Designing a minibinder for Streptomyces Imm1

A tryptophan lies on a strand of the Streptomyces immunity protein Imm1, with nonpolar side chains nearby and acidic ones farther out. This site is the target of a helical, 79-residue minibinder. All structures and binding effects here are predicted by computation, and none is measured.

Target sequence: MNRTDLAYQVSLTLGDHIDDFDIDAIVEDLIENHDGPLNSIDDIEDTAYWAAVEKHDTTQAHDADATNDDGSEDIAWLGVQAGILVHDNGPEVMILNHEKDGYTSEVMPSTSLPLSLDADHDAMVKAAETALQAAGWETVGDWDDVDTGYTVKVRRA

Starting binder: SSFIERIFDELEELYEVYGHRFSKAKQIEFEALLEEVKRLYRETGDEERVLRRISDVLKERFPGSYFELVQAAYRMLQQ

In silico complex, binder last:
Amino acid sequence: MNRTDLAYQVSLTLGDHIDDFDIDAIVEDLIENHDGPLNSIDDIEDTAYWAAVEKHDTTQAHDADATNDDGSEDIAWLGVQAGILVHDNGPEVMILNHEKDGYTSEVMPSTSLPLSLDADHDAMVKAAETALQAAGWETVGDWDDVDTGYTVKVRRA
Amino acid sequence: SSFIERIFDELEELYEVYGHRFSKAKQIEFEALLEEVKRLYRETGDEERVLRRISDVLKERFPGSYFELVQAAYRMLQQ
Repeated sequence: MNRTDLAYQVSLTLGDHIDDFDIDAIVEDLIENHDGPLNSIDDIEDTAYWAAVEKHDTTQAHDADATNDDGSEDIAWLGVQAGILVHDNGPEVMILNHEKDGYTSEVMPSTSLPLSLDADHDAMVKAAETALQAAGWETVGDWDDVDTGYTVKVRRA
Repeated sequence: SSFIERIFDELEELYEVYGHRFSKAKQIEFEALLEEVKRLYRETGDEERVLRRISDVLKERFPGSYFELVQAAYRMLQQ
């Protein structure tokens, strides 16, 4: 596979947005970080592919993340209603930021808990607090029941 | 409309209202996901497979959208 063929493949995934990206830089990044010869972008795991694409966005419009200094709050969500979409998902915890306008952004990605969905409340909360502490967070106050699980305010430890 | 079609509508609404908050690369990725899962449903009729693909990508790449979609899906099931 040569660089021209890879650049064409990348261009196809970007469609009308090709001018917003440094295509050659994306190709170099993908080749450099792949073990062995890279024959097709289909050989690259989706997360790695889109991370390389994002890295070489020439518009630079989205490099700053929102902070919670604007009246927003960080919450941990312990999701125990994963069966709403997929029946076999277990309990998981993530940290989200709720902004005043209703937008919800990600602060900490989902971490699966080593428990079944039918574990008792105290076991789930303890596992969630352990995962939060390992990631450098602590809970503020008590966990609240919500329809899809439990939530609590959090802050960096 | 069916549950899966309402899930597609919710994804489209999330993108319409909040997609401008995503990086350009994430906007392209989200649009590609939506096209993929609609095509998958059209070709297979396999709701569970479609929902699994949506869930897997959102949890890893768009966790805020995952949270919102789960809330919306819960509300849909209460109707």

The binder's fourth helix lies across that tryptophan, target Trp77, while its second meets target Phe21 and Trp50. Each mutant is made from, and compared with, the best design so far, called the incumbent. Substitutions are always in the binder.

Is predicted binding gained or reduced with proline 63 to histidine?

Result: Reduced, by a large margin. Binder Pro63, at the start of the fourth helix, rests against target Met94 and Glu106. With histidine, the model finds no reliable way to dock the binder. The larger ring may not fit so close to the target's strands. The starting design remains the incumbent.

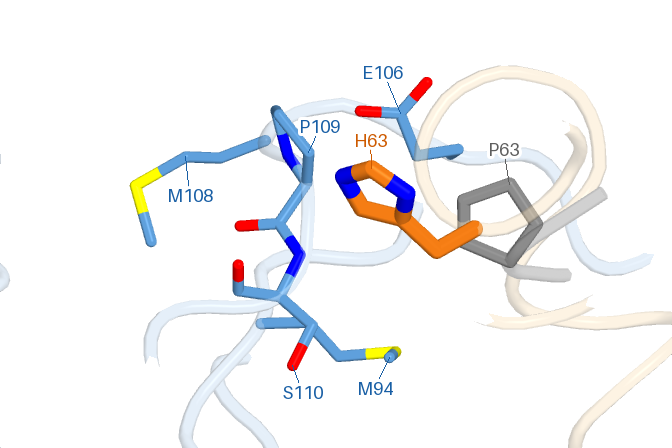
Proline 63 to histidine near target Met94 and Glu106, with the old side chain gray, the new one orange and target residues blue. Dashes in these pictures mark polar contacts in a single prediction; some don't hold up in repeat predictions, and the text doesn't count them.

True or false: lysine 59 to serine, with glutamate 68 to serine, strengthens predicted binding.

Result: False; it gets far weaker, and no convincing complex emerges. In the incumbent, Lys59 on the third helix forms a salt bridge with target Glu92, and Glu68 on the fourth hydrogen-bonds to target Thr104. Serine is uncharged and probably too short for either job, but the two effects cannot be separated. Neither substitution is kept.

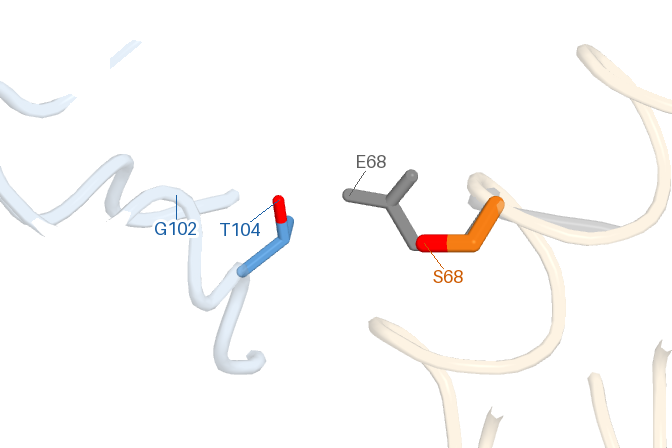
Glutamate 68 to serine, with target Gly102 and Thr104.

Compared with the incumbent, does glutamate 60 to glutamine improve predicted binding?

Result: No, it is on a par. Glutamine keeps the hydrogen bond from the third helix to target Thr47, which suggests that this contact needs no negative charge. A new salt bridge between binder Arg61 and target Glu54 brings no evident benefit. Glu60 stays.

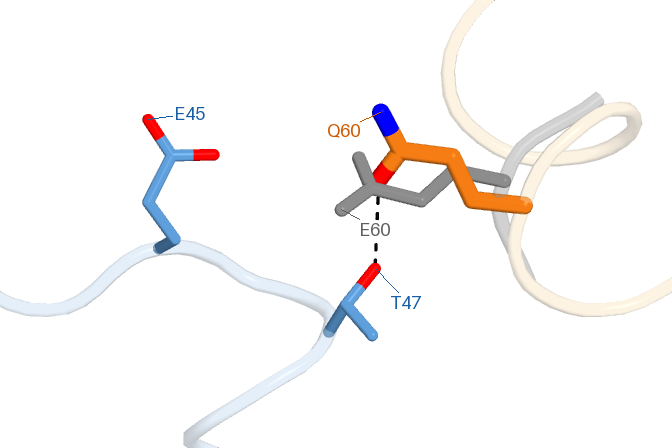
Glutamate 60 to glutamine, with target Glu45 and Thr47.

Any predicted binding penalty from phenylalanine 67 to proline?

Result: None, and no bonus either. Binder Phe67 lies against target Trp77, Leu96, His98 and Thr104. Proline keeps the first two and adds Met94, while binder Glu68 loses its hydrogen bond. Proline usually disrupts helices, so the tolerance is surprising, though its nonpolar ring may cover enough of the patch. Phe67 is retained.

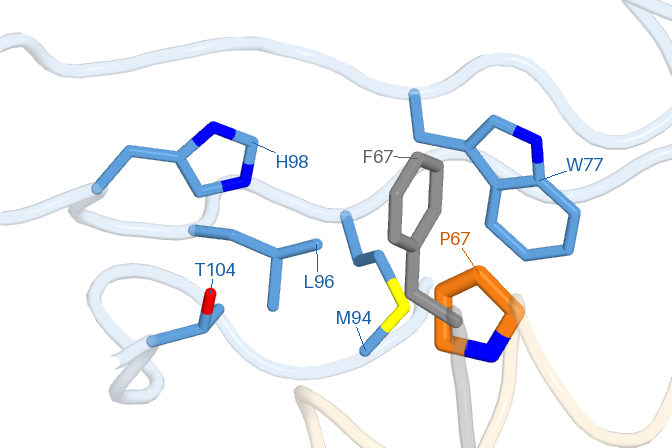
Phenylalanine 67 to proline, with target Trp77, Met94, Leu96, His98 and Thr104.

Does leucine 77 to lysine raise or lower predicted binding?

Result: It raises it. Binder Leu77, near the end of the fourth helix, only grazes target Ile84. Lysine lies along Ile84 and hydrogen-bonds to the backbone of target Gly83 and Ile84. Its hydrocarbon stem and amino tip appear to suit a loop offering both a nonpolar side chain and carbonyl oxygens. This mutant becomes the incumbent.

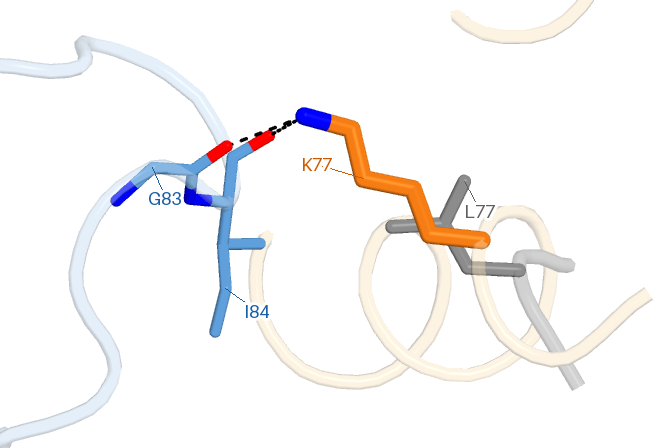
Leucine 77 to lysine, with target Gly83 and Ile84.

True or false: glutamate 48 to histidine, with valine 70 to phenylalanine, strengthens modelled binding.

Result: False; it gets weaker. Histidine gives up the hydrogen bond that Glu48, on the third helix, makes to target His87. Phenylalanine keeps valine's contacts with target Trp77, Ile84, Leu85 and Thr148 and adds Gln81, but binder Tyr66 loses its hydrogen bond to target Glu92. Lost bonds or crowding could be responsible, and both substitutions are dropped.

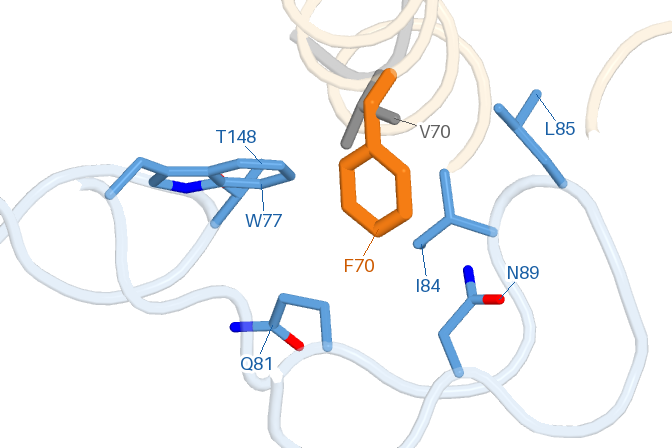
Valine 70 to phenylalanine, with target Trp77, Gln81, Ile84, Leu85 and Thr148.

Is the mutant with lysine 24 to arginine and glutamate 60 to threonine predicted to bind better than the incumbent?

Result: No, the two are about level. On the second helix, arginine preserves the salt bridge to target Asp20 and the contact with Phe21. The shorter threonine scarcely reaches target Thr47, so that hydrogen bond seems dispensable, unless arginine offsets its loss. The incumbent stands.

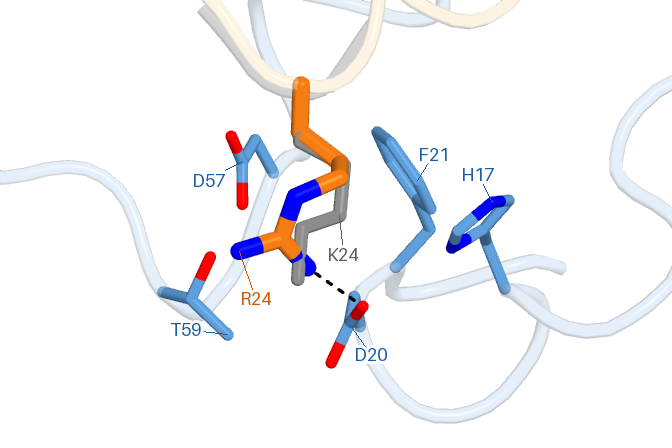
Lysine 24 to arginine, with target His17, Asp20 and Phe21.

Is there a predicted cost to proline 63 to tyrosine together with leucine 69 to tyrosine?

Result: Yes, a heavy one, and the binder's placement becomes uncertain. Leu69, on the fourth helix, normally makes a nonpolar contact with target Leu85. Either tyrosine could crowd the interface, although the histidine mutant makes bulk at 63 a natural suspect. Both are discarded.

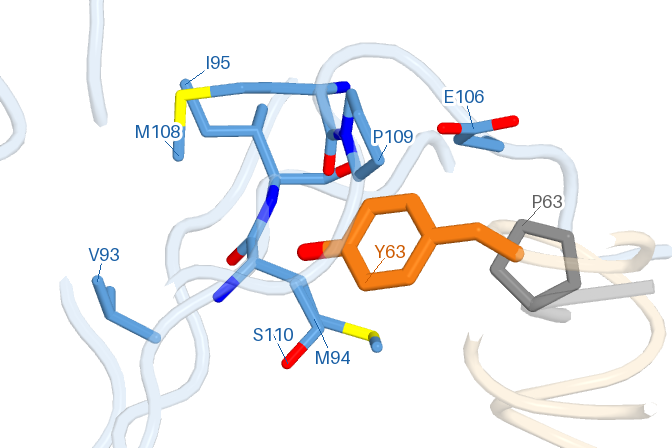
Proline 63 to tyrosine, with target Met94, Glu106 and neighboring residues.

Is computed binding gained or reduced with tyrosine 66 to alanine?

Result: Sharply reduced, with no dependable docking. Binder Tyr66 sets its ring against target Trp77, Leu85 and Met94 and hydrogen-bonds to Glu92. Alanine removes both ring and hydroxyl, probably leaving a hollow in the middle of the interface. Tyr66 stays.

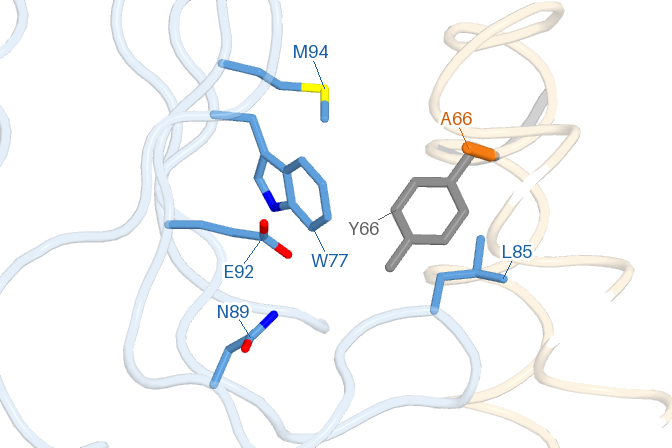
Tyrosine 66 to alanine, with target Trp77, Leu85, Asn89, Glu92 and Met94.

True or false: lysine 59 to arginine, with proline 63 to phenylalanine, is expected to tighten binding.

Result: False; it is far weaker, and the model cannot settle on a complex. Arginine could in principle keep the salt bridge to target Glu92. Phenylalanine puts another large ring beside target Glu106, which makes it the likelier cause, though arginine is not cleared. Neither is adopted.

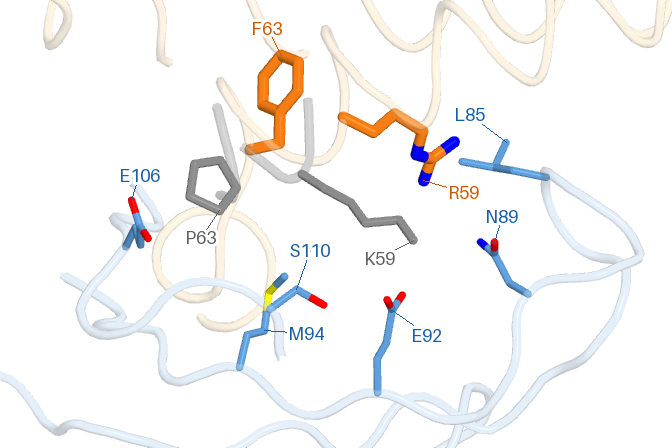
Lysine 59 to arginine and proline 63 to phenylalanine, with target Glu92, Met94, Glu106 and Ser110.

Does arginine 52 to serine, with tyrosine 74 to asparagine, improve on the incumbent's predicted binding?

Result: No, it is comparable. Serine, on the third helix, forfeits a salt bridge to target Asp88 and most contact with Val86. Asparagine, on the fourth, still meets target Ile84 and Thr148 but not Asp147. The lost contacts may be exposed enough to contribute little. The incumbent is unchanged.

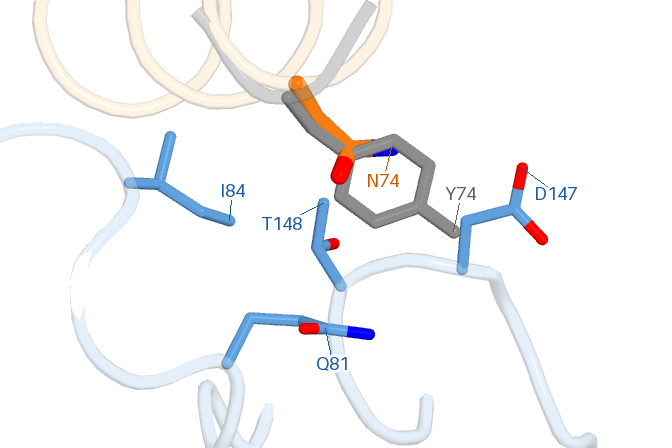
Tyrosine 74 to asparagine, with target Gln81, Ile84, Asp147 and Thr148.

Any predicted penalty from isoleucine 28 to leucine plus glutamate 68 to leucine?

Result: None; it is a bonus. Leu28, on the second helix, occupies much the same nonpolar patch as isoleucine, against target Leu14, Phe21 and Trp50. Leu68 trades the hydrogen bond to target Thr104 for nonpolar contact and removes a negative charge facing an acidic protein. Binder Tyr18 also gains a hydrogen bond to the backbone of target Asp101, while binder Lys24 loses its salt bridge. Either substitution could account for the gain, and both pass into the new incumbent.

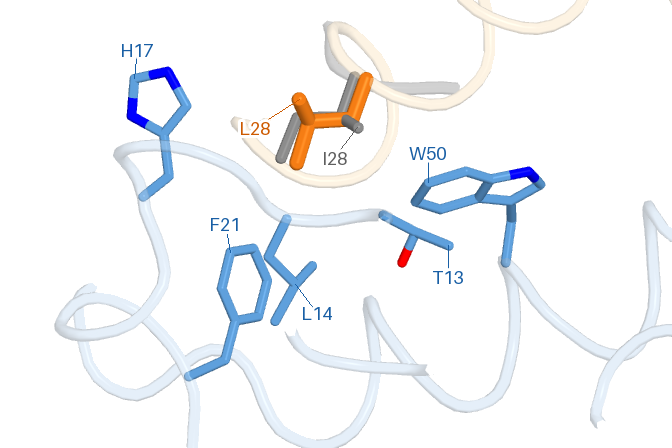
Isoleucine 28 to leucine, with target Leu14, His17, Phe21 and Trp50.

Does predicted binding rise or fall with proline 63 to alanine?

Result: It rises. Alanine touches target Glu106 just as proline does. Farther along the helix, Tyr66 gains a hydrogen bond to target Gln81, and Val70 recovers a contact with target Ile84. A small side chain may let the helix settle more closely, which also fits the poor showing of every mutant with an aromatic ring here. Ala63 joins the incumbent.

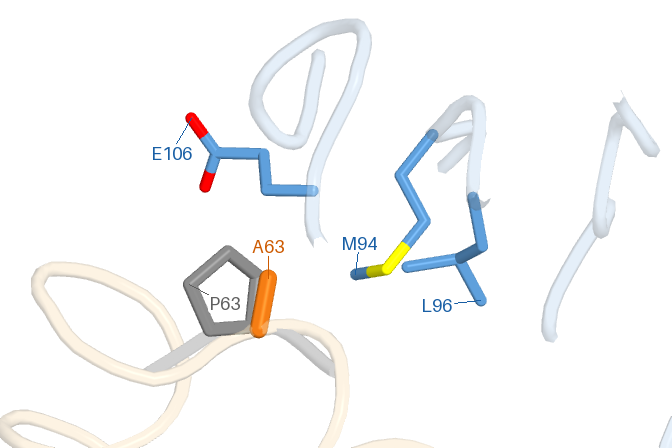
Proline 63 to alanine, with target Met94, Leu96 and Glu106.

True or false: arginine 21 to isoleucine, with valine 70 to glutamine, strengthens computed binding.

Result: False; it gets much weaker. Isoleucine, on the first helix, cannot replace arginine's salt bridges to target Glu99 and Asp101. Glutamine brings a polar amide against target Trp77 and Leu85 and loses touch with Gln81 and Ile84. Binder Tyr18 and Tyr66 also lose hydrogen bonds. Both substitutions are plausible causes, and neither is kept.

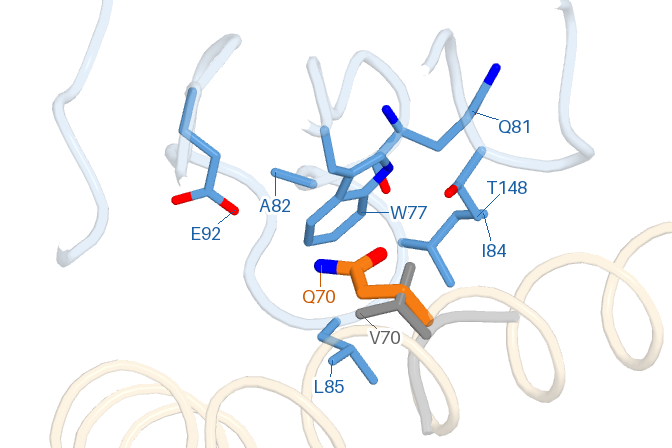
Valine 70 to glutamine, with target Trp77, Gln81, Ile84, Leu85 and Thr148.

Relative to the incumbent, does tyrosine 18 to lysine improve predicted binding?

Result: No, it declines steeply. Tyr18, on the first helix, lies against target Gly102 and Tyr103 and hydrogen-bonds to the backbone of Asp101 and Gly102. Lysine retains only the Tyr103 contact. Despite the nearby acids, this turn in the target seems to favor a flat ring with a hydroxyl over a flexible positive charge. Tyr18 remains.

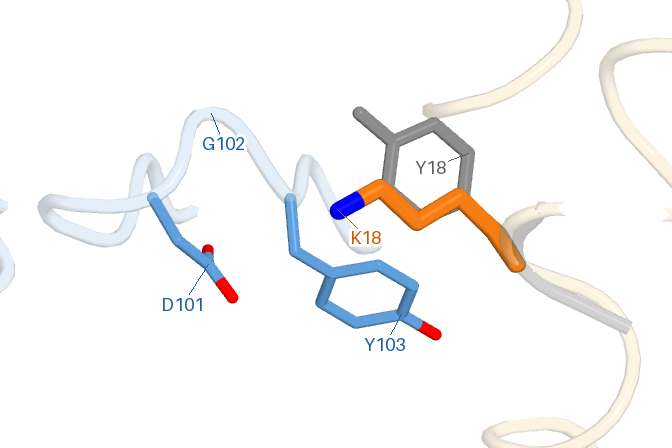
Tyrosine 18 to lysine, with target Asp101, Gly102 and Tyr103.

Any modelled binding penalty from tyrosine 74 to arginine?

Result: None, and no advantage either. Arginine keeps the contacts with target Ile84, Asp147 and Thr148 and adds a hydrogen bond to the Asp147 backbone, while binder Tyr18 loses its bond to target Gly102. As with asparagine, the position appears accommodating. Tyr74 is retained.

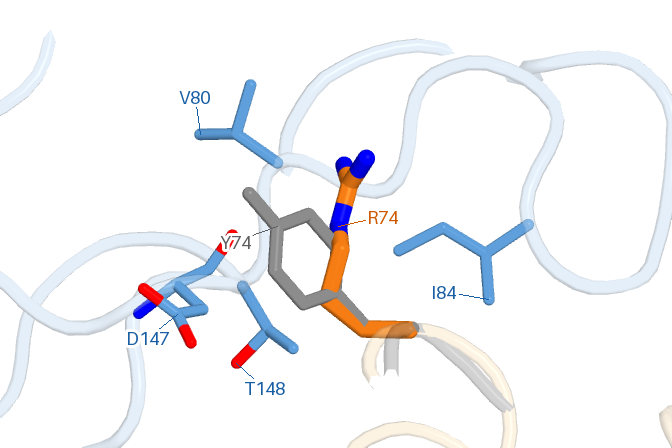
Tyrosine 74 to arginine, with target Val80, Ile84, Asp147 and Thr148.

The best design overall carries leucine 77 to lysine, isoleucine 28 to leucine, glutamate 68 to leucine and proline 63 to alanine. It is predicted to bind far better than the starting design, and its interface is modelled with confidence.

Final binder: SSFIERIFDELEELYEVYGHRFSKAKQLEFEALLEEVKRLYRETGDEERVLRRISDVLKERFAGSYFLLVQAAYRMKQQ

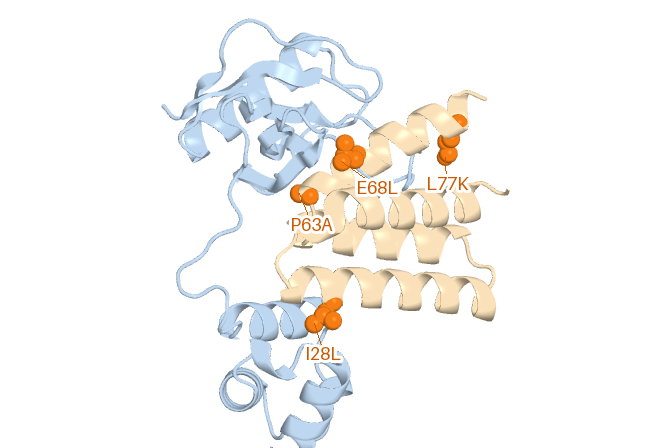
The final complex, with the target pale blue, the binder pale orange and the side chains that differ from the start as orange spheres.

The predictions favor a binder with tyrosine at 66 over target Trp77, Leu85 and Met94, and another at 18 against the turn at target Asp101 and Gly102. They prefer a small alanine at binder position 63 and a lysine at 77 that reaches the target's loop backbone. On evidence from paired substitutions only, they also favor leucines at 28 and 68, a compact nonpolar valine at 70, and Arg21 and Lys59 facing the target's acids. Binder positions 24, 52, 60, 67 and 74 tolerate the replacements tried. The changes to avoid are an aromatic ring at 63, loss of the tyrosine at 18 or 66 and, less certainly, a bulky or polar side chain at 70.